Design review of a minibinder against a bacterial JAB domain protein

The binder covered a surface made mostly of β-strands on a bacterial JAB domain-containing protein. This surface takes in an exposed strand edge near the N-terminus, a patch of hydrophobic residues flanked by arginines and histidines, and part of the C-terminal tail. All structures were computed, and every gain or loss in binding came from a model rating predicted interfaces, with nothing measured.

The target sequence, possibly one domain of a larger protein: MSAALILRHPFHEGARILIEPFVLLTLMDFRQTDPAAPESGGILLGYRRGMHLHVSMVTTPQPGDIQHRYGFRRQAHGHQKIALDLWKAERETMDYLGEWHTHPEAAPTPSPIDTGEWRKICAKKSESMMFLILGTRNVLWVGAGRRGELRGETADVPSGSGTE

The starting design, an 86-residue minibinder and the initial running best: MSDVEIVPPITDEKKKKKLIKLLKEFLEKLEKKYKIDKEIQINKNGLFVYLNFEKGDVFIFGEKVYAPKDGKEIEKELEKLIKELK

Backbone model:
């Protein structure tokens, strides 16, 4: 149906980031295109395949999450339960890769708050973490963080033209 | 990260089956030289293939092959297999 996004890993030469079509389609449902639409978010799940990062699943807003136009606070319990259930269904091989949220602007970039929090998440880990921000015009900011360093860029998300 | 690729999945069932067959034949030869862990996923998002072996971590999605620097010969061979689907 739709196409995947494949990007170079910013920290590991030759490695790629793969974002599956289902992930992209899921995120697009939460775009803040309506003036009243709240910020949404969740966690990224998938596989660490050597140095490649393979995003195959996400969680979405859950009961108890706090959502505002310019803020999303994930309640860990609901998202952790979904991750555990998926982990068991995938023969205990699926990994936590990072998190995503939406922004109400067309071409999103992380805020200073986003940057600060995400650098802390990746500060003492040798493994790369992923961070995605989806804007209103199907522009996705794709970031990776490693050892407190955060790198990212934007990509245009295909809008269902990947069927053949 | 200026090299963003938009990669459609292989959705044609005949193409998927042919690719799997060609991969199995190729892997039988390669496994004589290398110990390989492999994963093949087939779902509504298409066919995904991951190979972990001495030459690093190779994956296939759609009609694209991605290999590390040391695996360029393997990448080239796999690209030939994919070309046979056309």
């Amino acid at each position: 149906m739709s196409a995947a996004l494949i990007l170079r890993h910013p920290f590991h030469e030759g490695a790629r980031i793969l974002i599956e079509p289902f992930v992209l389609l899921t995120l697009m449902d939460f775009r803040q295109t309506d003036p009243a639409a709240p910020e949404s978010g969740g966690i990224l799940l998938g596989y660490r395949r050597g140095m490649h990062l393979h995003v195959s699943m996400v969680t979405t807003p859950q009961p108890g999450d706090i959502q505002h136009r310019y803020g999303f606070r994930r309640q860990a319990h609901g998202h952790q339960k979904i991750a555990l259930d998926l982990w068991k269904a995938e023969r205990e091989t699926m990994d936590y890769l990072g998190e995503w949220h939406t922004h109400p602007e067309a071409a999103p970039t992380p805020s200073p708050i986003d940057t600060g929090e995400w650098r802390k998440i990746c500060a003492k880990k040798s493994e790369s973490m992923m961070f995605l921000i989806l804007g209103t015009r199907n522009v996705l900011w794709v970031g990776a963080g490693r050892r407190g360093e955060l790198r990212g860029e934007t990509a245009d998300v295909p809008s269902g033209s990947g069927t053949e | 990260m200026s090299d963003v690729e938009i990669v459609p999945p292989i959705t044609d069932e005949k193409k998927k089956k042919k690719l799997i067959k060609l991969l199995k034949e190729f892997l039988e030869k390669l496994e004589k030289k290398y110990k390989i862990d492999k994963e093949i996923q087939i779902n509504k998002n298409g066919l995904f293939v991951y190979l972990n072996f001495e030459k690093g971590d190779v994956f296939i999605f759609g009609e694209k092959v991605y290999a590390p620097k040391d695996g360029k010969e393997i990448e080239k061979e796999l690209e030939k297999l994919i070309k046979e689907l056309k």

The first candidate combined E5N and E39Q. Binder Glu5, in the first strand, hydrogen-bonded backbone to backbone with target Ile6, while Glu39, in the second, formed a salt bridge with target Arg49. Predicted affinity fell sharply. The model could not place the binder reliably. Glutamine lacks the charge for that bridge and asparagine is a poor strand former, so either change could have been responsible.

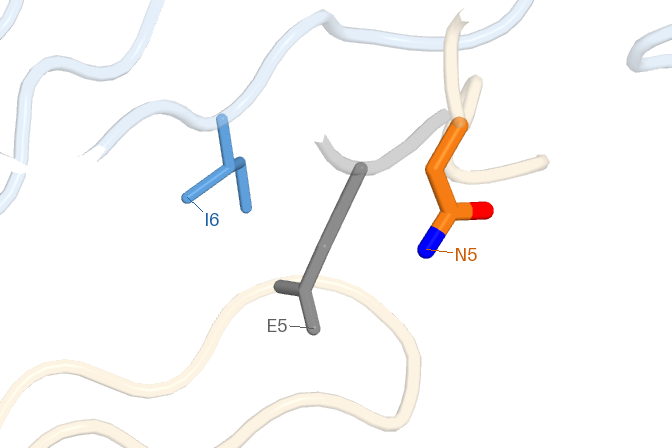
E5N is overlaid on the earlier pose beside target Ile6, with the old side chain gray, the new one orange and target residues blue. Here and below, any dashes link polar atoms that lie close in one sampled model; only those that persist from model to model count as bonds in the text.

The next candidate carried Y50R and F59W. Binder Tyr50, in the third strand, lay against target Arg49 and hydrogen-bonded to the Gly50 backbone; Phe59, in the fourth, touched target Ile6, Arg16 and His52. Computed binding went down steeply. Arg50 still met Arg49 but lost the hydrogen bond, and Trp59 contacted Leu18 and His52. Binder Asp57 traded its backbone bond with target His52 for a bond to Gly50. Charge repulsion and the bulkier ring were both plausible causes.

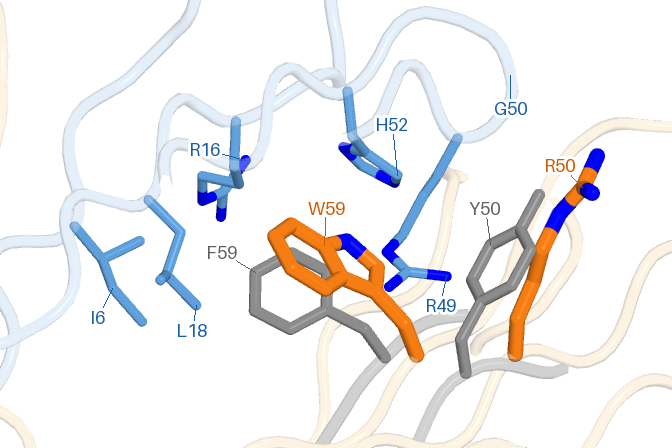
F59W and Y50R are shown with target Ile6, Arg16, Leu18, Arg49, Gly50 and His52.

T11V and N45M altered binder loops. Thr11 only grazed target Met1, whereas Asn45 hydrogen-bonded to target Glu20 and the Phe22 backbone and rested on Pro21. The pair was expected to hurt badly, and no dependable complex emerged. Methionine cannot reproduce the hydrogen bonds of an amide, making N45M the likelier cause, though it was not tried alone.

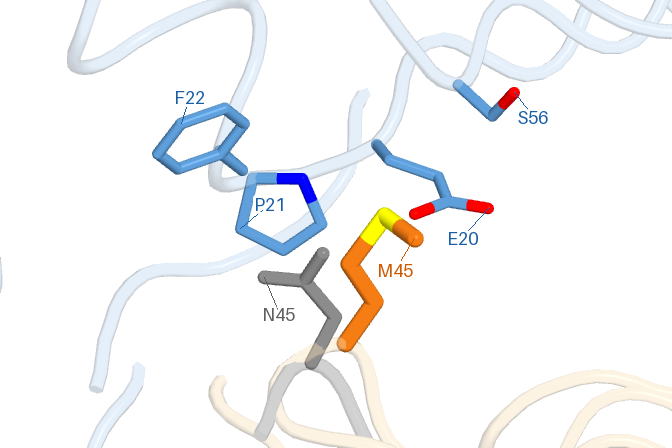
N45M is overlaid on the earlier pose near target Glu20, Pro21 and Phe22.

P8A replaced a first-strand proline that brushed target Ala3, and E39L replaced the partner of target Arg49. This candidate underperformed by a wide margin in silico, with its placement uncertain. Both substitutions at position 39 had removed the negative charge, which suggested that the salt bridge mattered, although each came with another change.

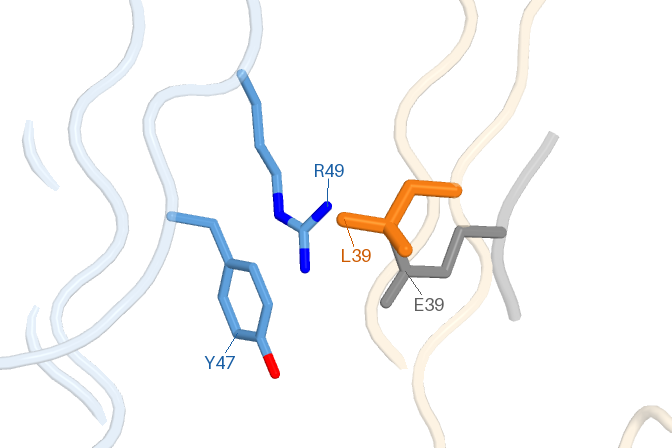
E39L is overlaid on the earlier pose beside target Tyr47 and Arg49.

P9V came with F61Y. Binder Pro9, in the loop after the first strand, made only glancing contact with target Met1, Ser2 and Ala3; Phe61, in the fourth strand, sat against target Ala4 and Pro21. Predicted affinity rose, and this candidate became the running best. Val9 hydrogen-bonded backbone to backbone with Ser2 and touched Ser2 and Pro21, while Tyr61 met Ala4 and Leu18. Valine has the backbone NH that proline lacks, so it probably extended the strand pairing, but the tyrosine may also have contributed.

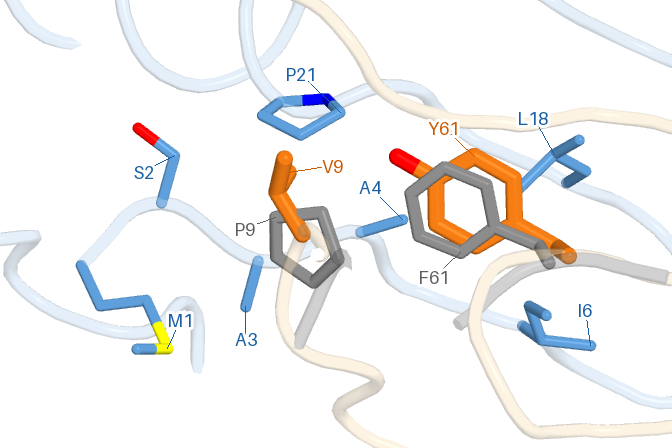
F61Y and P9V are shown with target Ser2, Ala3, Ala4, Leu18 and Pro21.

On that new background, V7I and Y50W enlarged two strand residues. Binder Val7 paired with the backbone of target Ala4 and touched Ile6, and Tyr50 bonded to target Gly50 beside Arg49. The changes were predicted to weaken binding. Ile7 kept the valine's contacts, but Trp50 retained only Arg49, pointing to the missing tyrosine hydroxyl as a possible cost. Binder Asn45 also lost its packing with target Glu20 and its bond to Phe22.

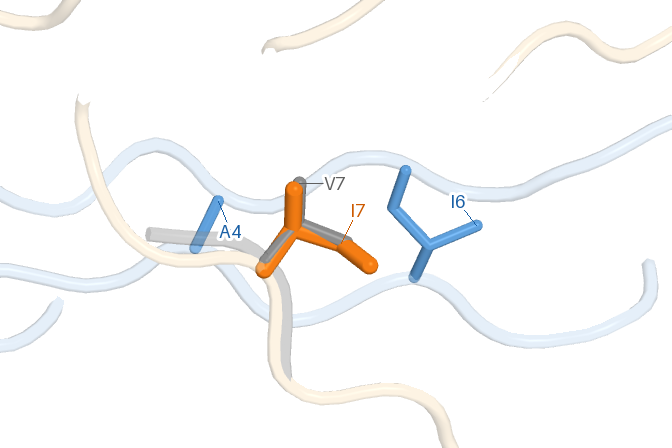
V7I is shown with target Ala4 and Ile6.

I6V and F59L shrank two side chains. Binder Ile6, in the first strand, leaned on target Pro158, and Phe59 covered target Ile6, Arg16 and His52. Computed binding stayed about level, so the running best was kept. Val6 still reached Pro158, and Leu59 touched Leu18 and His52. The salt bridge from binder Glu39 to target Arg49 disappeared without an evident net penalty, which tempered the earlier case for it.

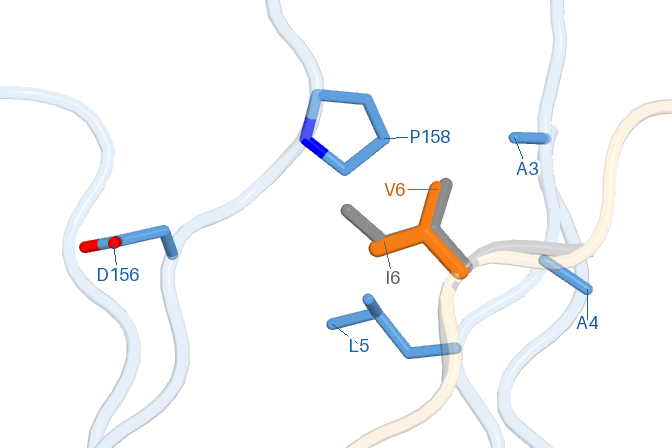
I6V is shown with target Leu5, Asp156 and Pro158.

Another candidate paired I6V, at the contact with target Pro158, with N43M, at a loop asparagine that had no lasting target contact. Predicted affinity fell. Val6 held Pro158, Met43 settled against target Glu20, and binder Gln41 gained a hydrogen bond to target Arg49. However, binder Asn45 lost its hold on Glu20 and Phe22, so methionine may have displaced a better-suited polar neighbor.

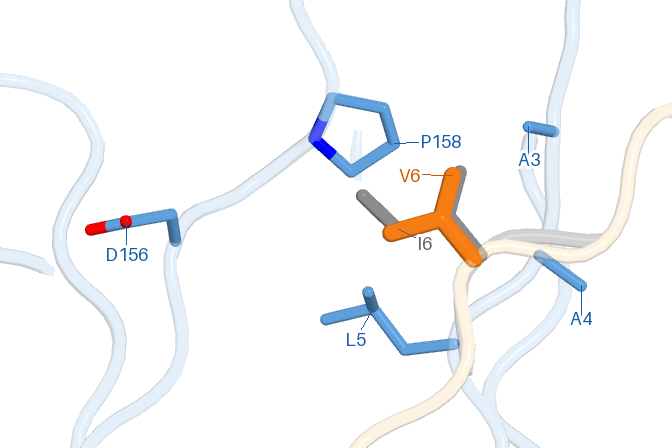
I6V is shown near target Ala4, Leu5 and Pro158.

Q41N and F48Q changed adjacent binder strands. Gln41 lightly touched target Glu20, Tyr47, Arg49 and His54, while Phe48 nestled against target Leu18, Arg49 and His54. Binding was predicted to weaken greatly, and the model found no trustworthy arrangement. Putting a polar amide on that hydrophobic patch seemed the more probable cause, though the shortening at position 41 could not be excluded.

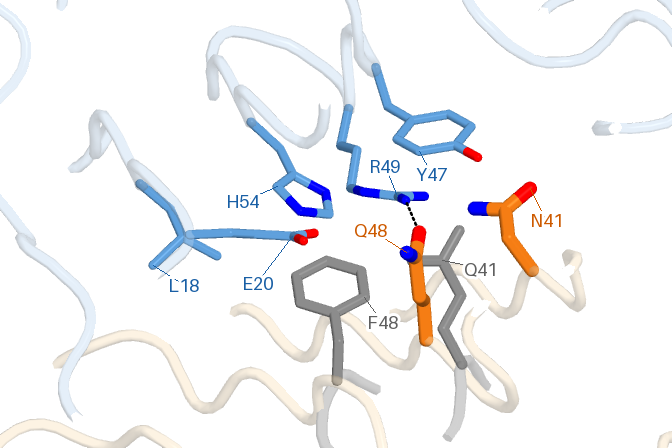
F48Q and Q41N are overlaid on the earlier pose with target Leu18, Glu20, Tyr47, Arg49 and His54.

F59L returned with D70S. Binder Phe59 touched target Ile6, Arg16 and His52, and Asp70 sat in a loop without a steady partner. This candidate outperformed the running best in silico and replaced it. Leu59 contacted only His52, and Ser70 stayed clear of the target. Binder Asn45 gained contact with target Pro21 but lost its hydrogen bond to Glu20, while binder Asp57 gained contact with target Gly50. The smaller leucine may have let neighbors settle, but it had brought no net gain alongside I6V, and the contacts did not clearly explain the improvement.

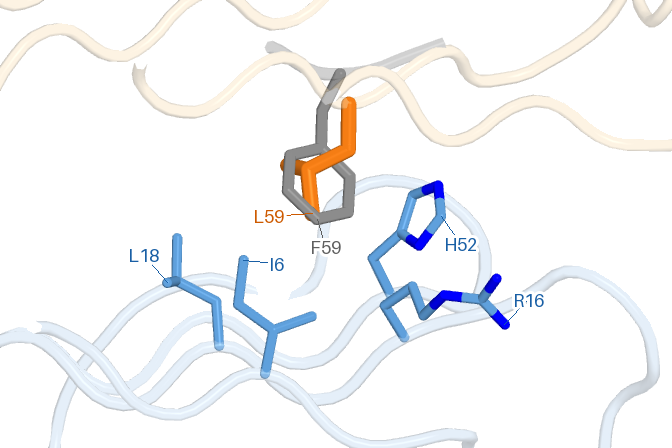
F59L is shown with target Ile6, Arg16, Leu18 and His52.

With both changes carried forward, the next candidate added K29E in the first helix and N43M in the loop. Neither original residue touched the target consistently. Computed binding went down. Glu29 made no steady contact, Met43 again lay on target Glu20, and binder Asn45 lost target Pro21 and its bond to Phe22, again suggesting a disturbed loop.

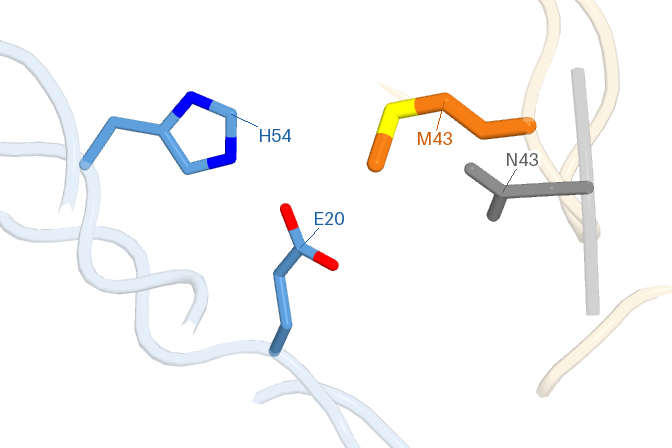
N43M is shown with target Glu20 and His54.

I6V and N43M were then retried on this running best, where binder Ile6 met target Pro158 and Asn43 still had no regular partner. The combination was expected to hurt. Val6 touched target Leu5 and Pro158, binder Val9 gained target Pro21, and Met43 merely skimmed Glu20. Asn45 once more lost Pro21 and Phe22. Every methionine variant at position 43 had broken the Phe22 bond, making that the likeliest shared cause.

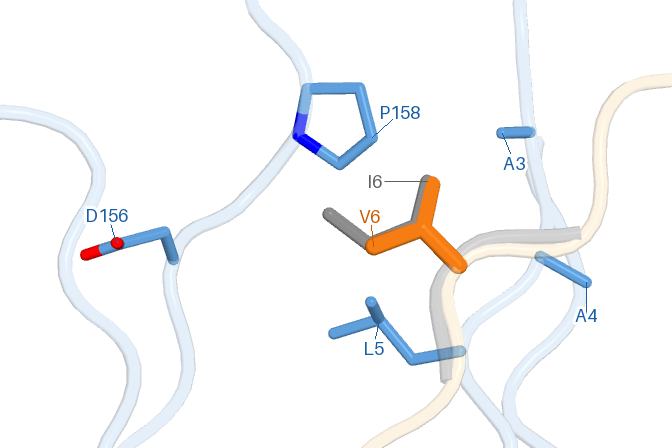
I6V is shown beside target Leu5, Asp156 and Pro158.

I6V was also combined with F48L, trimming the binder residues that met target Pro158 and the patch of Leu18, Arg49 and His54, respectively. Predicted affinity was essentially unchanged, and neither change was kept. Val6 retained Pro158, and Leu48 retained Arg49 and His54 while giving up Leu18. Set beside the glutamine variant, this suggested that hydrophobic character mattered more than an aromatic ring at position 48.

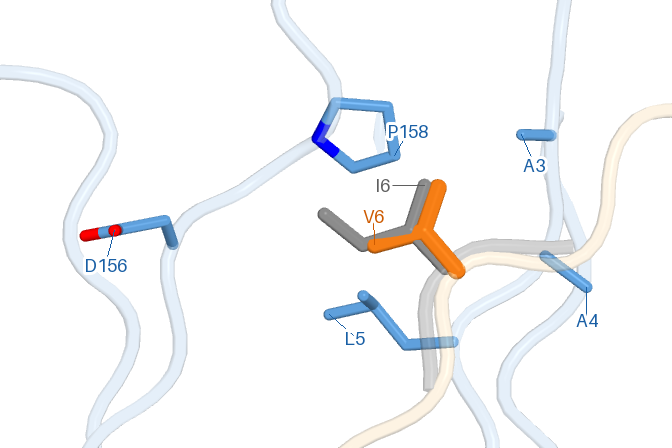
I6V is shown with target Ala3, Leu5 and Pro158.

A further candidate joined I6V, next to target Pro158, with K33E, at a helix lysine lacking any stable target contact. It performed much like the running best in silico and was not adopted. Val6 touched Leu5 and Pro158, and Glu33 remained off the interface. Valine thus appeared to be an adequate substitute at position 6.

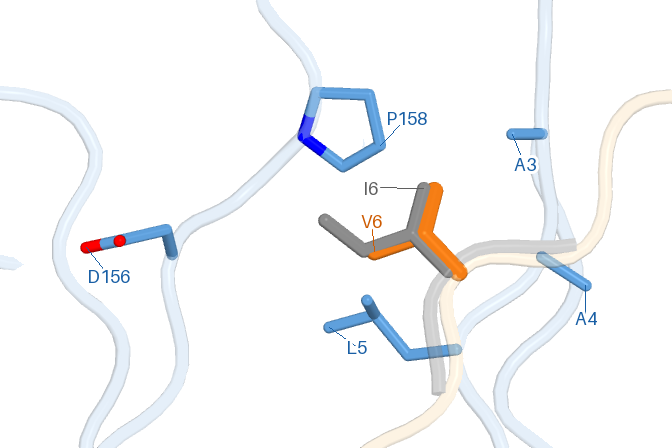
I6V is shown among target Ala4, Leu5, Asp156 and Pro158.

D57Y and L59D both altered the fourth strand. Binder Asp57 lay against target Arg49 and Gly50 and hydrogen-bonded through its backbone to His52, which Leu59 also touched. Computed binding dropped severely, and the binder's position could not be resolved. A bulky ring had replaced a small acid near an arginine, and a charge had replaced a hydrophobic contact; either could have spoiled the fit.

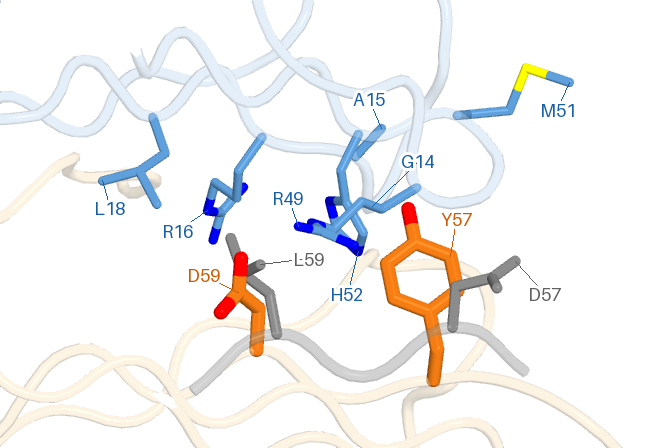
D57Y and L59D are overlaid on the earlier pose with target Arg16, Leu18, Arg49, Met51 and His52.

The best design overall carried P9V, F61Y, F59L and D70S. Its interface was modelled with confidence, and its predicted affinity was far higher than that of the starting design.

Its sequence: MSDVEIVPVITDEKKKKKLIKLLKEFLEKLEKKYKIDKEIQINKNGLFVYLNFEKGDVLIYGEKVYAPKSGKEIEKELEKLIKELK

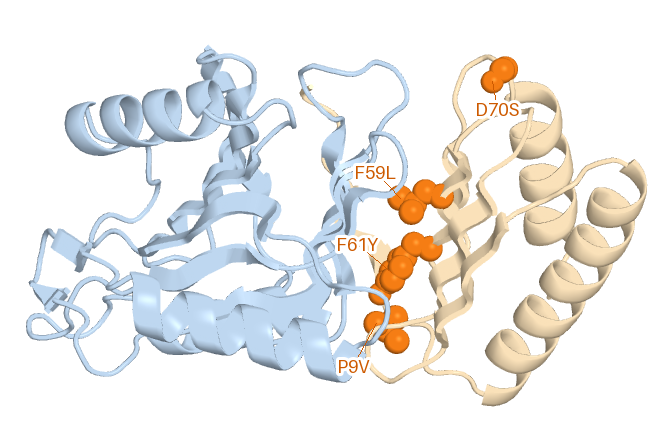
The final complex is shown with the target pale blue, the binder pale orange and the changed side chains as orange spheres.

The predictions favored a binder that paired along the target's N-terminal strand, with the backbones of binder Glu5, Val7 and Val9 meeting target Ile6, Ala4 and Ser2. Around that pairing, binder Asp3 formed a salt bridge with target Arg8, Val4 touched Leu7 and Ala155, and either isoleucine or valine at position 6 reached Pro158. Across the sheet, the favored side chains were hydrophobic or aromatic: phenylalanine or leucine at 48 against target Arg49 and His54, leucine at 59 against His52, and tyrosines at 61 and 66 covering Ala4, Ile6, Leu18 and Arg16 between them.

The predictions also favored keeping Asn45 bonded to the target's Phe22 backbone, Tyr50 bonded to Gly50, and acidic residues at 39 and 57 near Arg49, although the Glu39 bridge was not always needed. Because changes came in pairs, these preferences remained inferences. On that evidence, the substitutions to avoid were methionine at 43 or 45, glutamine at 48, arginine or tryptophan at 50, tyrosine at 57, tryptophan or aspartate at 59, and an uncharged residue at 39.